The target was RsfS, a ribosomal silencing factor from Bacillota.

Target sequence: MDTKEQAHLIAKALSSKKGLDVEVIKISDVSVLADYIVIATGTSSTHVKALADEVEYQLDEAGFSVSHVEGHRGNGWILLDYIDIIVHVFDDKSREYYNLERLWEDGTVVKFDDVD

Starting design, a 69-residue minibinder: QLNPRKVIYEAWKLMMRASPENAEKLIDMIIKLQKASRTSKKKGAEVLEELAELNAEVQAEVEAEEAAQ

Structure prediction before any mutation:
Amino acid sequence: MDTKEQAHLIAKALSSKKGLDVEVIKISDVSVLADYIVIATGTSSTHVKALADEVEYQLDEAGFSVSHVEGHRGNGWILLDYIDIIVHVFDDKSREYYNLERLWEDGTVVKFDDVD
Amino acid sequence: QLNPRKVIYEAWKLMMRASPENAEKLIDMIIKLQKASRTSKKKGAEVLEELAELNAEVQAEVEAEEAAQ
Repeated sequence: MDTKEQAHLIAKALSSKKGLDVEVIKISDVSVLADYIVIATGTSSTHVKALADEVEYQLDEAGFSVSHVEGHRGNGWILLDYIDIIVHVFDDKSREYYNLERLWEDGTVVKFDDVD
Repeated sequence: QLNPRKVIYEAWKLMMRASPENAEKLIDMIIKLQKASRTSKKKGAEVLEELAELNAEVQAEVEAEEAAQ
């Protein structure tokens, strides 16, 4: 499973648990940090945790262990580090407050037919 | 030699633990680093050092706050 297919699986996991505003951004041409950023919004701290847990579950089932997990659901932001893919799960307020999308404005939004 | 990936990753980890004021400083510095790196290798290296210094300052503040609780 290549990195784009891993990003696709992550986006599907987030969508399957009703993640909002799921975005996949290819940044390999503009950053040394990773190949893809995946962002989603949860409606509560509990939902943010559930979204992150589902990503970990599905990636573990596919044979990919998370490298680092950072943040607390009480702060409304969880980061999952899959080395070449960084996943950000925010609640609504934290997504607006940090506005991290501005960090990868020069990246390329990736669309998948089965992910909204 | 500073590794840009490690420095940026440390900044992200700190944003989650830092005050809102310090989190904004870290975000602004990462944006500055990305723009500087596109301008020149020398400019990128200068801003990367600035970010590493900010990381250290914010890390110390976070550790002091956590130790006081």

The site on RsfS combined a hydrophobic surface, formed by loop residue L33, strand residues W77, L79 and I86 and a helical stretch from Y97 to W104, with the charged residues E70, D81, R102 and D106. Helix 1 of the binder lay mainly against L33 and the strands, and helix 2 against the helical stretch. All structures and binding effects described here were computed, not measured.

The first variant carried M16R, and its predicted affinity held steady. In helix 1, M16 had rested against target E70, G71, W77 and L79, whereas arginine kept only E70 and W77. A new salt bridge between binder E24 and target R102 may have offset the loss. The starting design remained the running best.

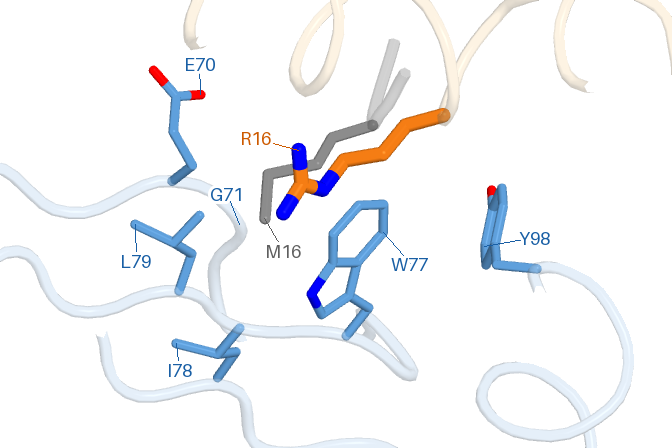
M16R is shown with the old side chain in gray, the new one in orange and target residues, including E70, G71, W77 and L79, in blue. Only one of the repeated predictions is pictured each time, with dashes for its possible hydrogen bonds; only those that persist from model to model count as bonds in the text.

Benchmarked against the running best, I30Y+R38H ranked about equally for predicted binding. In helix 2, tyrosine preserved the contact of I30 with target L103 and added a hydrogen bond to W104. Histidine exchanged the salt bridge to target D106 for contact with V30 and a hydrogen bond to the D29 backbone. Gains and losses may have cancelled, and neither edit was kept.

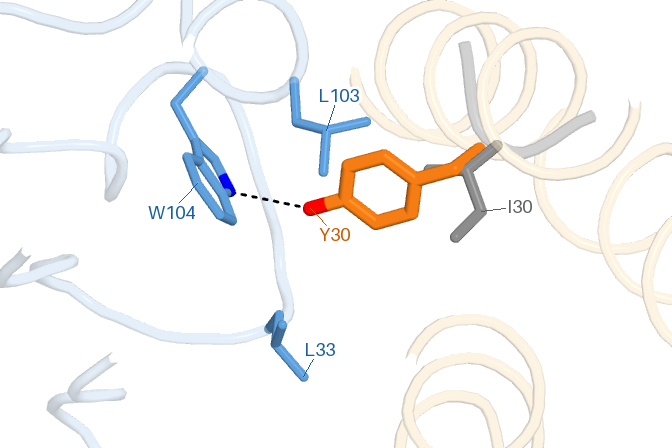
I30Y is shown beside target L33, L103 and W104.

M15R was predicted to weaken the interaction and was discarded. The helix 1 methionine had lain against target W77, while the arginine could not be placed reliably. A charged group was probably a poor substitute for a nonpolar side chain beside this ring.

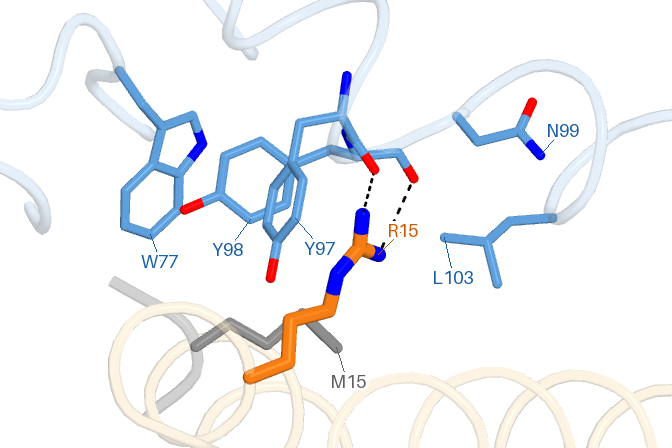
M15R is shown near target W77, Y97 and Y98.

For M16Q+P20V, modelling indicated essentially unaltered binding, and the pair was not retained. Of the methionine's partners, glutamine kept only target W77. Valine in helix 2 met target Y97 as proline had, and binder R38 gained contact with target V30.

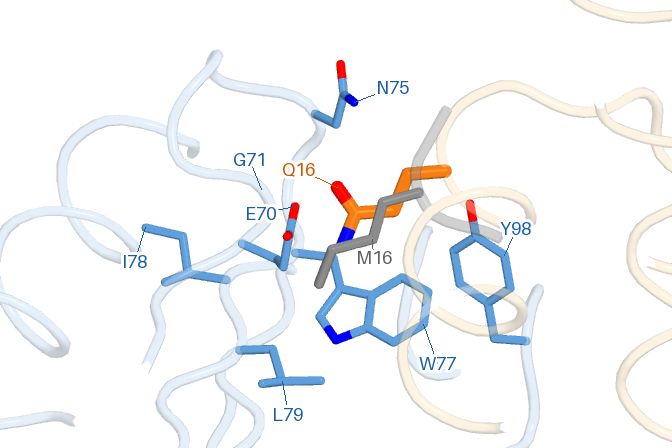
M16Q is shown with target E70, G71, W77 and L79.

When the binder was modified through M16Q+E21F, its computed affinity again stayed level, leaving the running best in place. Glutamine touched target W77 and this time hydrogen-bonded to N75, perhaps compensating for the lost packing. Position 21 in helix 2 made no persistent target contact as either glutamate or phenylalanine.

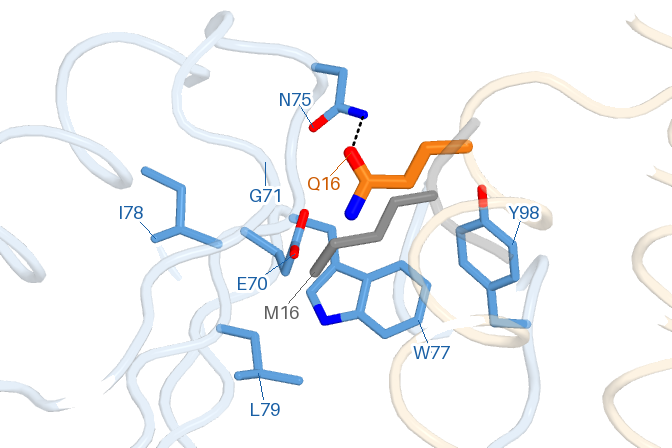
M16Q is shown among target residues including N75 and W77.

The R5K variant ranked alongside the running best for predicted binding and was not adopted. Lysine in helix 1 retained contact with target L33 and the hydrogen bond to the I83 backbone, but lost the bond to the L33 backbone and the salt bridge to D81. Binder E24 meanwhile paired with target R102. The arginine's full polar network thus appeared dispensable here.

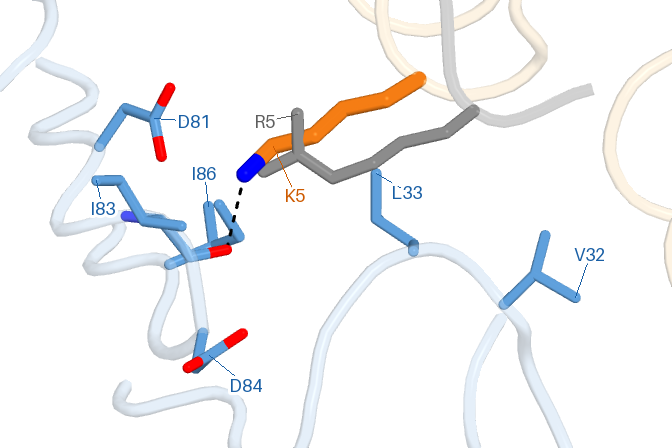
R5K is shown with target L33, D81 and I83.

I27V+Q34F left the modelled interaction about as strong as before and was set aside. In helix 2, I27 had sat against target Y98 and L100, whereas the shorter valine only grazed L100, R102 and L103. Phenylalanine replaced a hydrogen bond to the target L103 backbone with packing against that residue, and binder D28 formed a salt bridge with target R102.

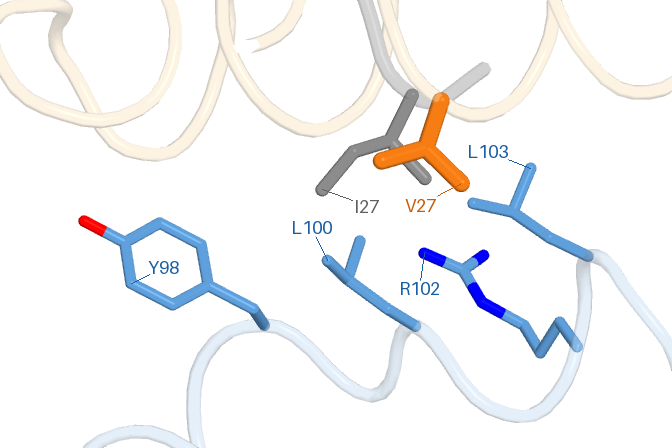
I27V is shown facing target Y98, L100, R102 and L103.

The calculation for K13A returned little change in binding, so lysine stayed. Alanine in helix 1 still touched target E70, suggesting that the lysine's charge had contributed little. Elsewhere, binder E24 and R38 gained contacts with target R102 and V30, respectively, while binder R5 stopped packing against target L33.

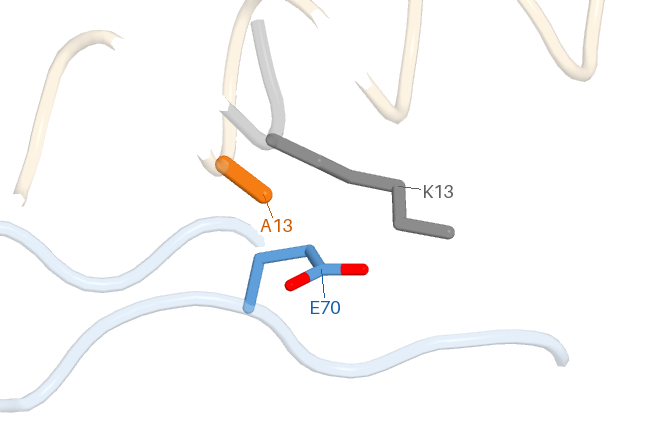
K13A is shown next to target E70.

With M16S+D28Q, expected affinity held steady, and neither edit was carried forward. Serine gave up the methionine's contacts and instead touched and hydrogen-bonded to target H72. Position 28 in helix 2 only brushed target R102 before and after. New polar links from binder Y9, E24 and R38 to target D81, R102 and the V30 backbone, respectively, may have made up for the smaller side chain.

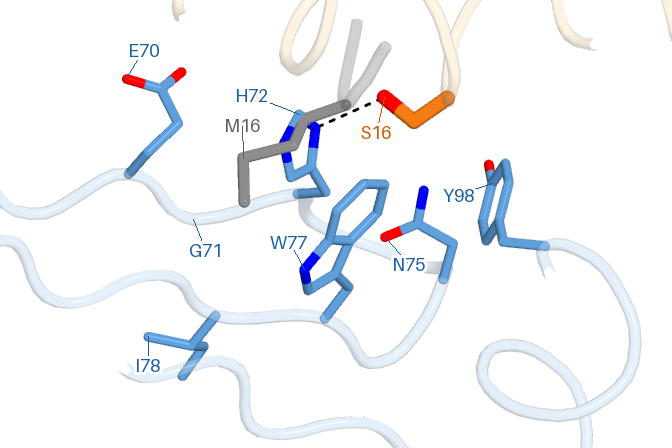
M16S is shown with target E70, G71, H72 and W77.

Compared with the running best, Y9L ranked higher for predicted binding. The helix 1 tyrosine had leaned on the polar target residues H68 and D81, whereas leucine engaged L79. An aliphatic side chain plausibly matched this hydrophobic strand surface better. The salt bridge from binder E24 to target R102 also appeared, but it had accompanied neutral variants too and was unlikely to explain the gain alone. The Y9L variant became the running best.

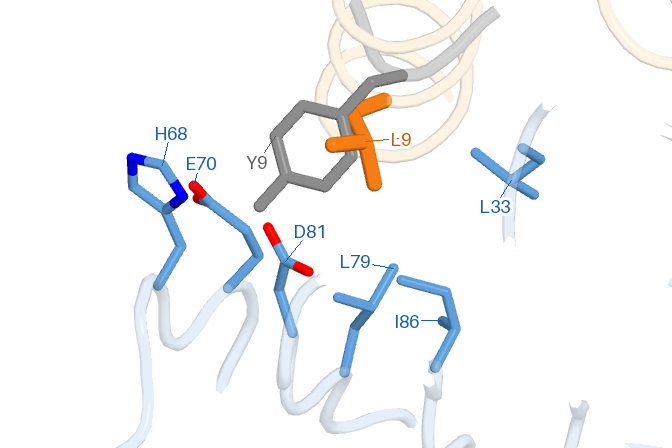
Y9L is shown with target H68, L79 and D81.

On this background, I8L weakened the predicted interaction and was rejected. Both isomers contacted target L33 from helix 1, so the local contacts did not explain the decline. Binder K13 gained contact with target H68, but a backbone hydrogen bond between binder M15 and target Y98 disappeared, possibly because the altered branching shifted the helix.

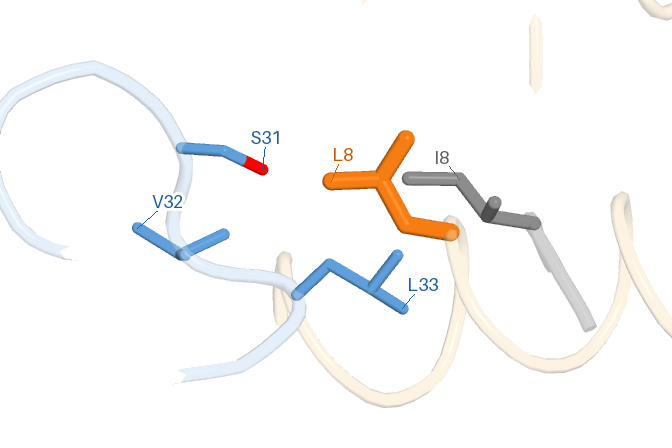
I8L is shown beside target S31, V32 and L33.

Modelling of Q34V showed binding roughly unaltered, and glutamine was retained. Valine in helix 2 could not reproduce the hydrogen bond to the target L103 backbone and scarcely reached that residue, while binder M15 gained packing against target Y98. As in the variant containing Q34F, this hydrogen bond seemed expendable.

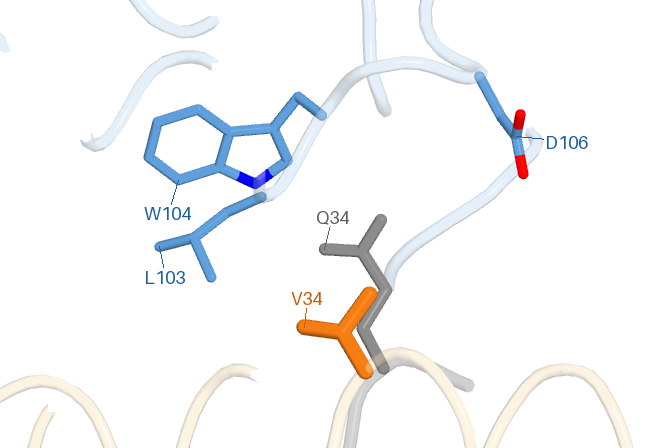
Q34V is shown with target L103, W104 and D106.

After the edit P20W, computed affinity remained about the same. Proline in helix 2 had only skimmed target Y97 in the running best, whereas tryptophan lay against both Y97 and Y98. The added aromatic contact brought no evident benefit, and the edit was dropped.

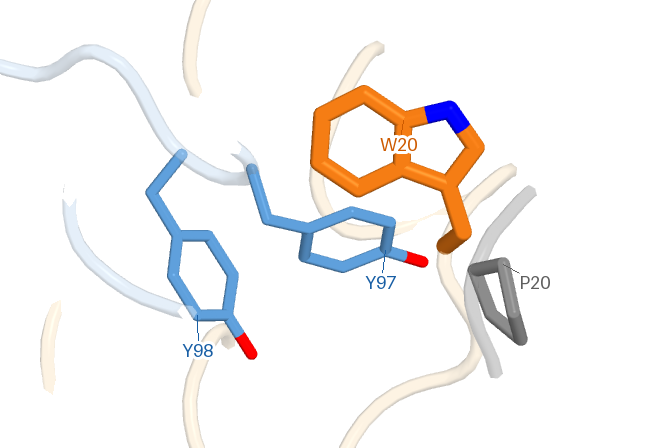
P20W is shown alongside target Y97 and Y98.

Set against the running best, A23V ranked far higher for predicted binding. Alanine in helix 2 had made only glancing contact with target Y97 and Y98, while valine settled against Y98. Its extra methyl groups probably filled a gap beside the ring. Binder R5 no longer packed against target L33, a loss that did not prevent the gain. A23V joined Y9L in the running best.

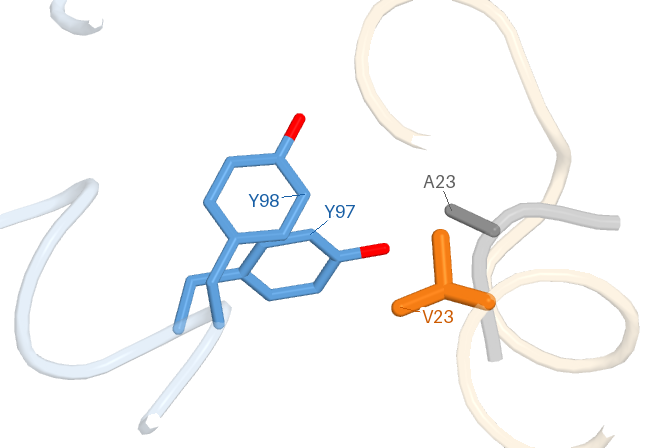
A23V is shown with target Y97 and Y98.

M16L+S19G was predicted to weaken the interaction greatly and was discarded. Leucine kept the methionine's contacts with target E70, G71 and W77 and added I78 and L79, while glycine in the binder loop lost the serine's faint contact with target Y97. Binder R5, L9 and K13 gained contacts, but binder W12 parted from target I86, and the backbone hydrogen bond between binder M15 and target Y98 was lost. Glycine may have loosened the loop, or branched leucine may have displaced helix 1, but neither edit was tested alone.

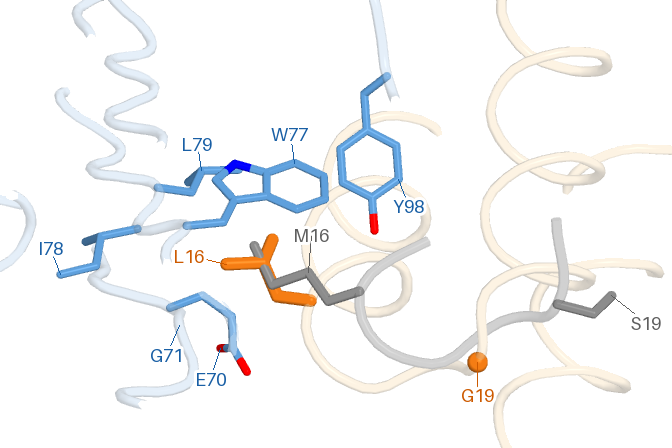
M16L+S19G is shown with target E70, G71, W77, I78, L79 and Y98.

For W12F+P20K, the prediction was greatly improved binding. In helix 1, phenylalanine retained the tryptophan's contacts with target L33, W77, L79, H88, L103 and W104, and exchanged I86 for L100. Lysine maintained contact with target Y97 and added a hydrogen bond to its backbone, despite approaching the like-charged R102. Binder R5 regained packing against target L33, and binder Q34 touched and hydrogen-bonded to target S31. The smaller ring may have seated better, or the lysine may have anchored helix 2, but their contributions were not separated. Both edits were kept.

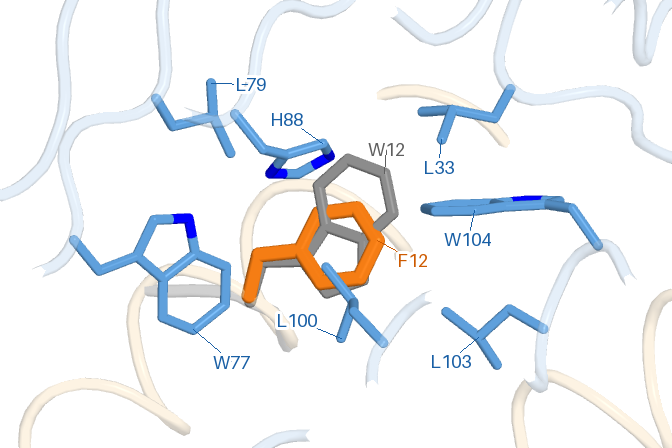
W12F is shown among target L33, W77, L79, H88, L100, L103 and W104.

The best design overall was Y9L+W12F+P20K+A23V, which ranked far above the start for predicted binding and had a confidently modelled interface.

Final sequence: QLNPRKVILEAFKLMMRASKENVEKLIDMIIKLQKASRTSKKKGAEVLEELAELNAEVQAEVEAEEAAQ

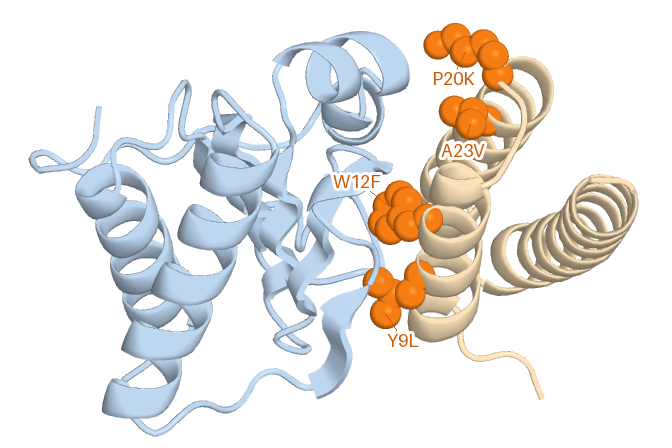
The whole final complex is shown with the target in pale blue, the binder in pale orange and the side chains that differ from the start as orange spheres.

Overall, the predictions favored a binder with closely fitted nonpolar side chains on both helices. On helix 1, these were isoleucine at 8 against target L33, leucine at 9 against L79, an aromatic ring at 12 between the strands and the helical stretch, and methionine at 15 against W77. On helix 2, valine at 23 against target Y98 was strongly preferred to alanine, while binder I30 and I31 covered target L103. Phenylalanine at 12 and lysine at 20 were favored as a pair. Binder R5, E24 and R38 supplied salt bridges to target D81, R102 and D106, although variants that gained or lost these often ranked unchanged. Binder positions 13 and 34 tolerated substitution, and position 16 accepted several polar residues. The predictions argued against arginine at 15, leucine at 8, and leucine at 16 combined with glycine at 19.